Student: The target is the phospholipid transport system transporter-binding protein from Oceanospirillaceae: MSAPSLSVDKTGDIQVAGDLTLHTVASLIKPGHEAIAQAQGQVVVDLAAVSRFSSAGVALILNWLRAAETRKVSLMIKNPPADLPAIIEVCDLDAVFEPVLSGSDLPE

The starting minibinder is: MSEEEALVDYFLRFLETLSERGLISGEIKRFKEFLKESDLSPEEKEEVFEEFVAERRRRRRRRRRRRRRRR

Predicted complex (target, then binder):
């Protein structure tokens, strides 16, 4: 199990790494909210370094989406792991994530 | 502590919004209602939700394999 981490890079993108599972995601809730609070109208969440991704990771992203909506910040996902679109599909979340995944290189 | 910010509740909120728009299947709607009405702890709800998702993914993989075998 890789401990999860979150950092904001020089372009303002949120870099997430490690395992996003039921047992790990809670530590990222507040750092993500803090990054969204500092965003200037848009924030990109880059998942390229994520090792494991489960439905808990989707819940984390939805939590961040709510925070972004409250602040009128547009949240986008870059480099989604394959589990993300698979979970979206089986949970009927396509409409929620369609604008979030716009512009990603997600195979459909 | 942020003990009142259960991630599963955010998931259920988005599902509720989609349900009002008629965008989710009946199985997901019934599962959402089950979790909302349950007295499970937030941790228990998250575990049950992960198993529900895992089961739907298993069914989805079985459907894809059956489609590939049909010629």
């Amino acid at each position: 199990m890789s401990a999860p981490s979150l950092s904001v890079d020089k372009t303002g993108d949120i870099q997430v790494a490690g395992d996003l599972t039921l047992h790990t995601v809670a530590s990222l809730i507040k750092p993500g909210h803090e990054a969204i609070a500092q965003a200037q109208g848009q924030v990109v969440v880059d998942l390229a370094a994520v090792s494991r991704f489960s439905s808990a990771g989707v819940a984390l992203i939805l939590n961040w989406l709510r925070a972004a909506e409250t602040r009128k910040v547009s949240l986008m996902i870059k480099n989604p792991p394959a589990d993300l679109p698979a979970i979206i599909e089986v949970c009927d979340l396509d409409a929620v994530f369609e604008p979030v995944l716009s512009g990603s290189d997600l195979p459909e | 502590m942020s003990e009142e910010e259960a991630l599963v509740d955010y998931f259920l909120r988005f599902l509720e919004t989609l349900s009002e728009r008629g965008l989710i299947s009946g199985e997901i709607k019934r599962f959402k209602e089950f979790l909302k009405e349950s007295d499970l702890s937030p941790e228990e709800k998250e575990e049950v939700f992960e198993e529900f998702v895992a089961e739907r993914r298993r069914r989805r993989r079985r459907r894809r394999r059956r489609r590939r075998r049909r010629r």

Tutor: Every structure and outcome here is a computed prediction, with no binding measurements behind it.

Student: The first design combines p.Leu7Gln and p.Leu18Ile in the binder's first helix. Leu7 lies against the target's Val25, Ile29, Ala59, Leu60 and Asn63, and Leu18 against its Leu93 and Val96. What happens?

Tutor: Predicted affinity is far lower, so the starting design remains the template, the best so far. The variant cannot be placed reliably. Polar glutamine probably suits that greasy patch poorly, but either replacement could be responsible.

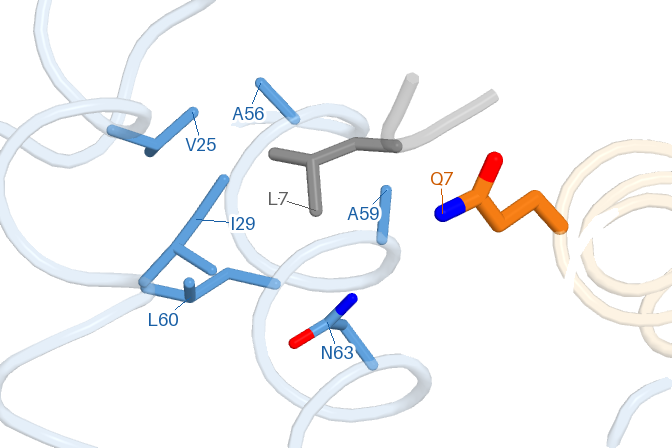
Replacement p.Leu7Gln is overlaid on the earlier pose, old side chain gray and new orange, with target residues including Ile29, Ala59 and Leu60 in blue. Dashes in these pictures mark polar contacts in a single prediction; the description keeps to bonds found in a majority of the models.

Student: What about p.Phe14Glu? This first-helix phenylalanine touches the target's Leu62, Leu65 and Val96.

Tutor: It comes out ahead in the prediction and becomes the template. Glu14 keeps Leu62 and Val96, and binder Phe11 gains target Ser55. The site may suit a carbon stem with a polar tip, though the contacts don't clearly explain the gain.

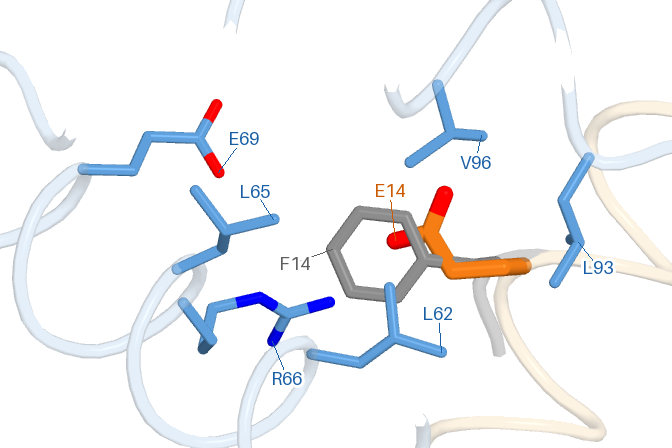
Replacement p.Phe14Glu is shown among target Leu62, Leu65, Arg66 and Val96.

Student: And p.Leu23Val, at a binder loop residue that grazes target Asp92?

Tutor: Predicted affinity is lower. Val23 has no lasting target contact, and contacts shift elsewhere, with binder Phe11 losing target Ser55. Valine's branching near the backbone may distort the loop.

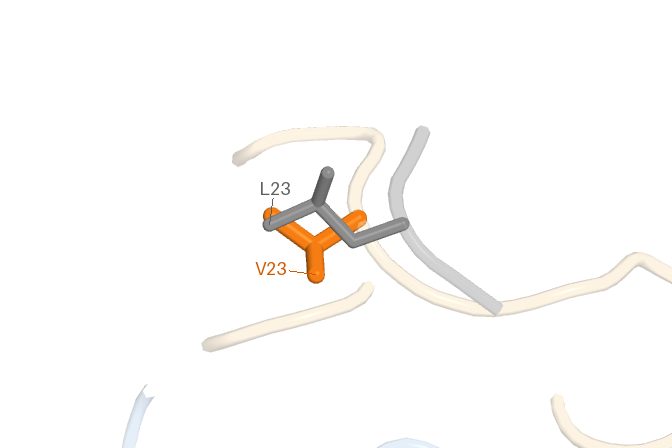
Replacement p.Leu23Val is shown with no target residue nearby.

Student: In the second helix, binder Ile28 rests on target Cys91. How does p.Ile28Val fare?

Tutor: Predicted affinity is higher, making this the template. Val28 still meets Cys91, and binder Leu15 gains target Leu93. A smaller side chain may let its neighbors settle closer.

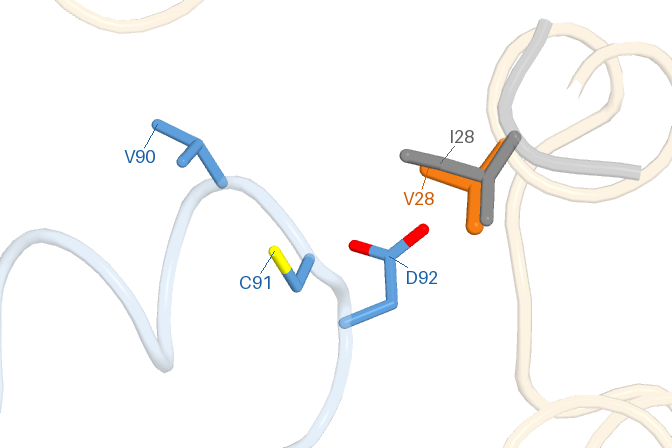
Replacement p.Ile28Val appears beside target Val90, Cys91 and Asp92.

Student: In the third helix, binder Arg56 touches target Val90 and hydrogen-bonds to its backbone. What does p.Arg56Leu do?

Tutor: It comes out behind in the prediction. Leucine still touches Val90, but its side chain cannot donate a hydrogen bond, which probably explains the loss.

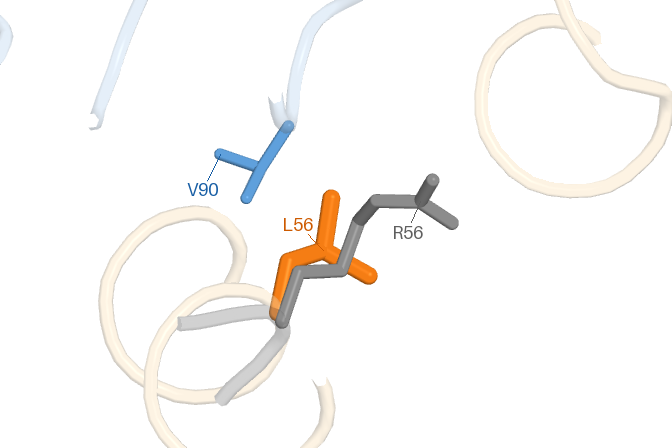
Replacement p.Arg56Leu is drawn with target Val90.

Student: Glu50, on that same helix, hydrogen-bonds to target Ser55. What about p.Glu50Val?

Tutor: Predicted affinity is lower. Valine only brushes Ser55, and the missing hydrogen bond is the likely cost.

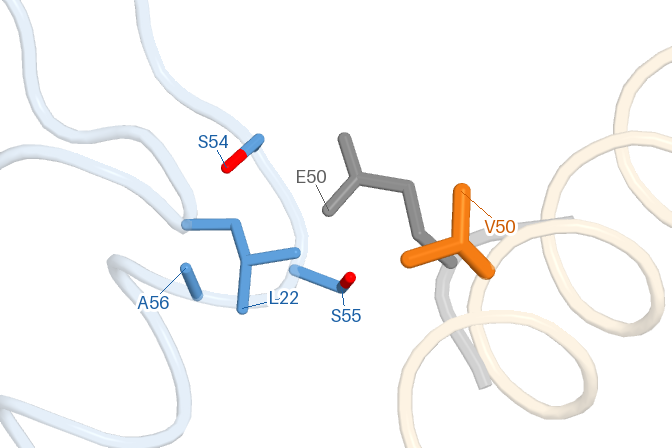
Replacement p.Glu50Val appears near target Leu22, Ser54 and Ser55.

Student: And p.Glu50Ala, at that same partner of Ser55?

Tutor: This also comes out behind in the prediction, so Glu50 stays. Alanine likewise loses the bond, suggesting that the trouble is the absent polar group more than valine's shape.

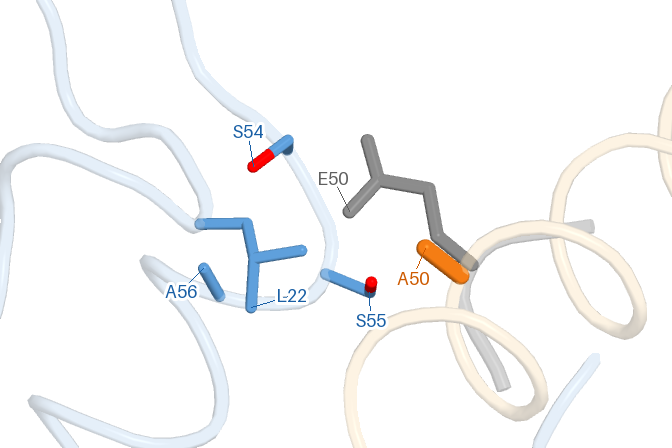
Replacement p.Glu50Ala appears near target Leu22, Ser54 and Ser55.

Student: Next come p.Tyr10Ala and p.Glu46Leu together. First-helix Tyr10 contacts the target's Leu62, Asn63 and Arg66, while third-helix Glu46 skims its Leu22.

Tutor: This design comes out far ahead in the prediction, and both replacements enter the template. Ala10 keeps Leu62 and Asn63, while Leu46 still only skims Leu22. Binder Glu3 gains target Ala26 and Ile29, although binder Leu7 and Phe11 shed some contacts. Removing the bulky ring may reseat the first helix, but neither replacement is tested alone.

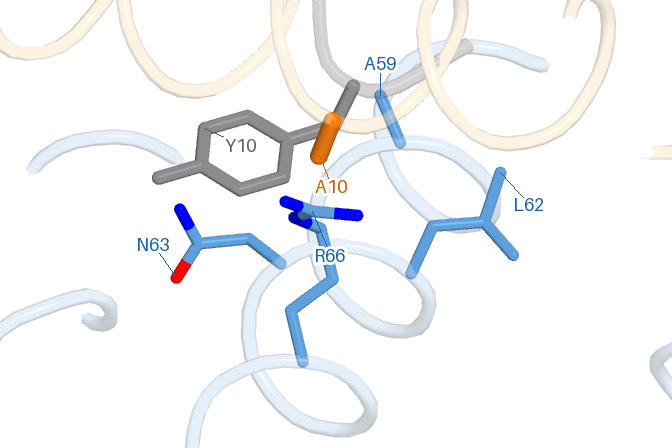
Replacement p.Tyr10Ala is shown with target Ala59, Leu62, Asn63 and Arg66.

Student: What about p.Arg13Glu with p.Ile24Leu? First-helix Arg13 lies against the target's like-charged Arg66, and Ile24, in a binder loop, against target Asp92.

Tutor: Predicted affinity is about the same, so the template stands. Glu13 touches Arg66 without the repulsion, while Leu24 hardly reaches Asp92. The effects could be small, or could cancel.

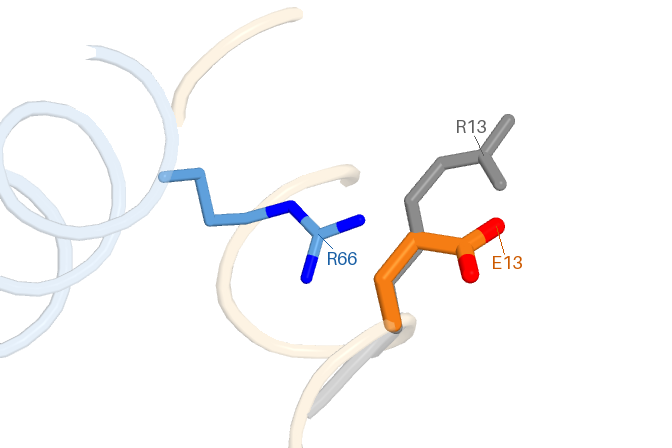
Replacement p.Arg13Glu is drawn with target Arg66.

Student: And p.Ile24Leu alone, at that Asp92 contact?

Tutor: It comes out level in the prediction, with the same loosened contact. That suggests the charge reversal at binder position 13 brings little either.

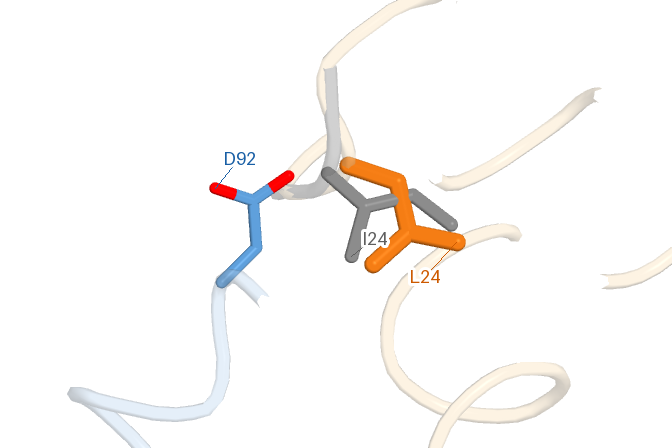
Replacement p.Ile24Leu is drawn with target Asp92.

Student: Binder Leu40 sits in a loop without a consistent target contact. What does p.Leu40Ala do?

Tutor: The prediction is essentially unchanged. Ala40 also lacks a partner, and binder Phe11 loses target Leu62 at no evident cost.

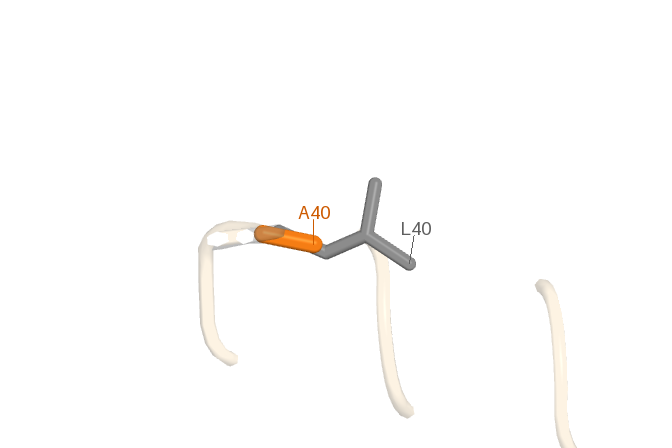
Replacement p.Leu40Ala is shown with no target residue in range.

Student: How about p.Glu3Pro? Binder Glu3, early in the first helix, touches target Ala26 and Ile29.

Tutor: Predicted affinity holds about steady. Pro3 keeps only Ala26. Proline is often tolerated in a helix's first turn, which may apply here.

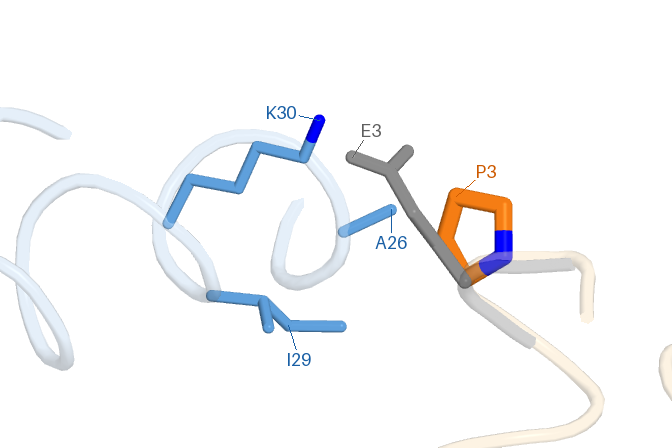
Replacement p.Glu3Pro appears beside target Ala26, Ile29 and Lys30.

Student: And p.Arg71Asp, at the binder's tail, which has no stable hold on the target?

Tutor: It roughly ties with the template in the prediction. Asp71 finds no partner either, so charge there probably matters little.

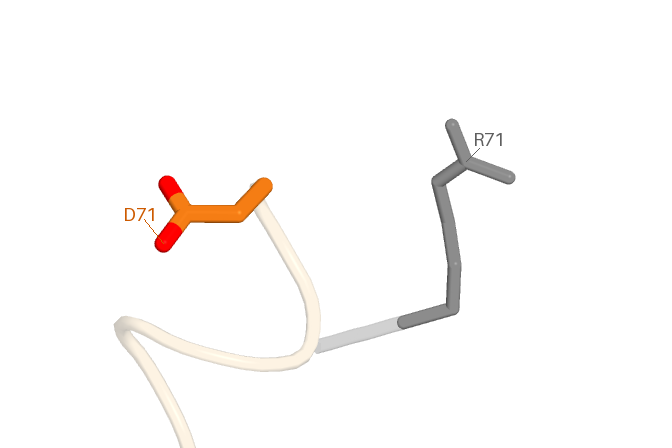
Replacement p.Arg71Asp is shown with the old binder overlaid on the new pose and no target residue nearby.

Student: What of p.Phe49Trp with p.Arg57Ala, in the third helix? Phe49 touches target Ser55 and Cys91, while Arg57 touches target Val90 and forms a salt bridge with target Asp83.

Tutor: The pair comes out behind in the prediction. Trp49 adds target Val58 and Ala59, but Ala57 loses the bridge and only grazes Val90. The lost charge pairing may outweigh the added packing, though tryptophan's bulk could also be at fault.

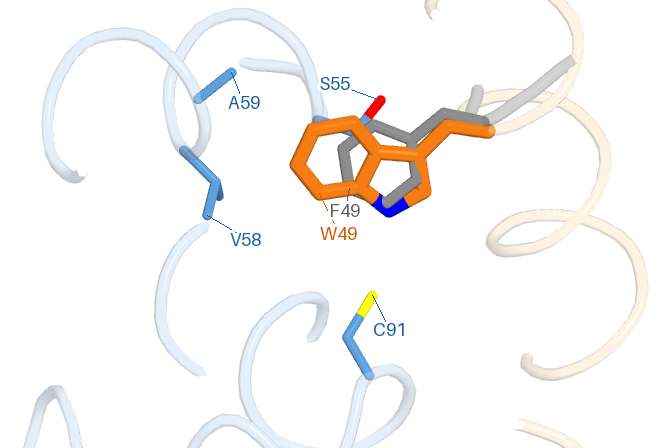
Replacement p.Phe49Trp is shown among target Ser55, Val58, Ala59 and Cys91.

Student: Binder Ala10 sits against target Leu62 and Asn63. How does p.Ala10Leu fare?

Tutor: Predicted affinity is lower. Leu10 also reaches target Arg66, as tyrosine does, but the binder's Leu7, Phe11 and Arg13 lose target Leu60, Leu62 and Arg66, respectively. Bulk here may prop the helix away, consistent with the earlier gain involving alanine.

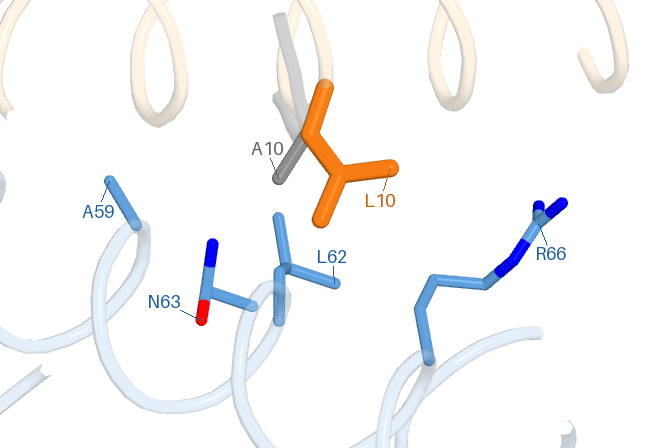
Replacement p.Ala10Leu is shown with target Ala59, Leu62, Asn63 and Arg66.

Student: What if p.Glu3Pro and p.Ile24Leu are combined? Glu3 meets target Ala26 and Ile29, and Ile24 meets target Asp92.

Tutor: Together they come out about even in the prediction. Pro3 retains Ala26, Leu24 just brushes Asp92, and binder Glu47 loses target Leu22. The weakened contacts appear to contribute little.

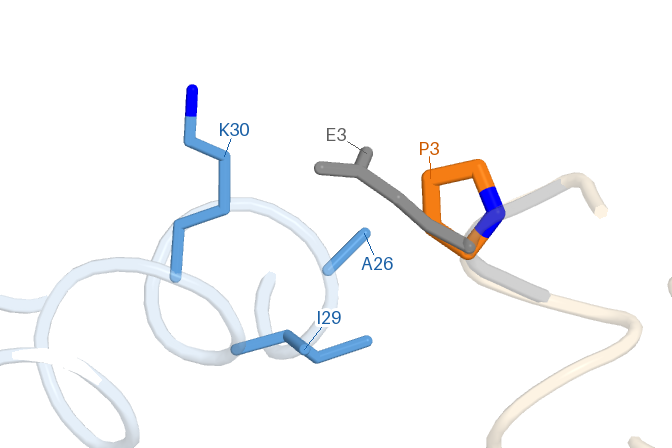
Replacement p.Glu3Pro is drawn near target Ala26, Ile29 and Lys30.

Student: And p.Arg59Asp, at a third-helix residue with no persistent target contact?

Tutor: Predicted affinity is much the same, presumably because Asp59 doesn't engage the target either.

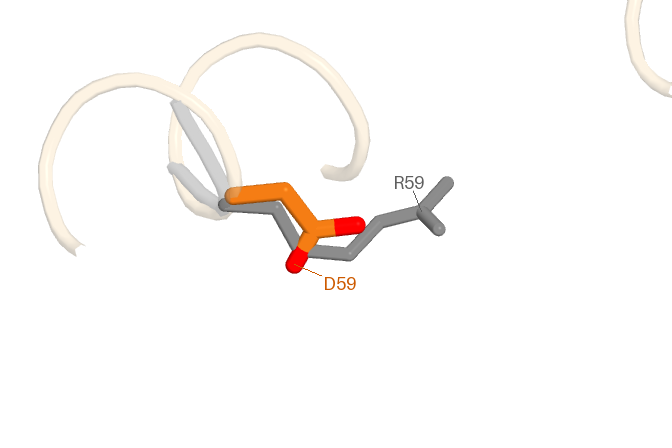
Replacement p.Arg59Asp is shown without any neighboring target residue.

Student: Which design is best overall?

Tutor: The template carrying p.Tyr10Ala, p.Phe14Glu, p.Ile28Val and p.Glu46Leu comes out far ahead of the start in the prediction, with a confidently modelled interface: MSEEEALVDAFLRELETLSERGLISGEVKRFKEFLKESDLSPEEKLEVFEEFVAERRRRRRRRRRRRRRRR

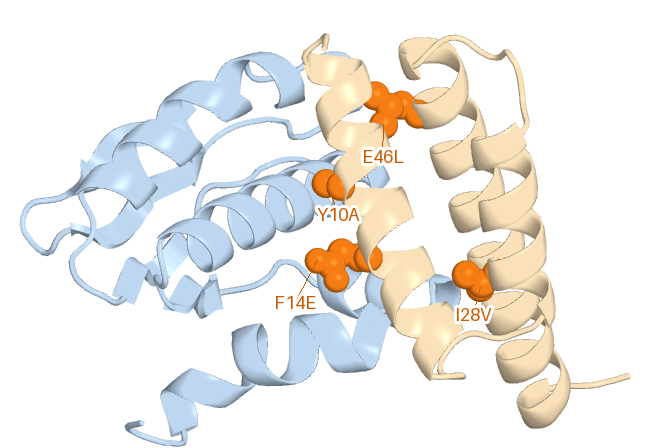
The whole complex shows the target in pale blue and the binder in pale orange, with replaced side chains as orange spheres.

Student: So what does this target want from a binder?

Tutor: The predictions favor a first helix with nonpolar Leu7 against the target's Ile29, Ala59 and Leu60, and Leu18 against its Leu93 and Val96, although those leucines are only tested together. They also favor restraint in size: alanine at binder position 10, glutamate over phenylalanine at 14, and valine at 28 beside target Cys91.

On the third helix, they favor keeping polar side chains: Glu50, Arg56 for the backbone of target Val90, and probably Arg57 for target Asp83. Binder Arg60 and Arg64 pair with target Glu89, and binder Ser25 hydrogen-bonds to target Asp92, but these are untested.

The predictions argue against bulk at binder position 10, valine at 23, and trading hydrogen-bonding side chains for nonpolar ones. Touching more target residues does not by itself raise predicted affinity.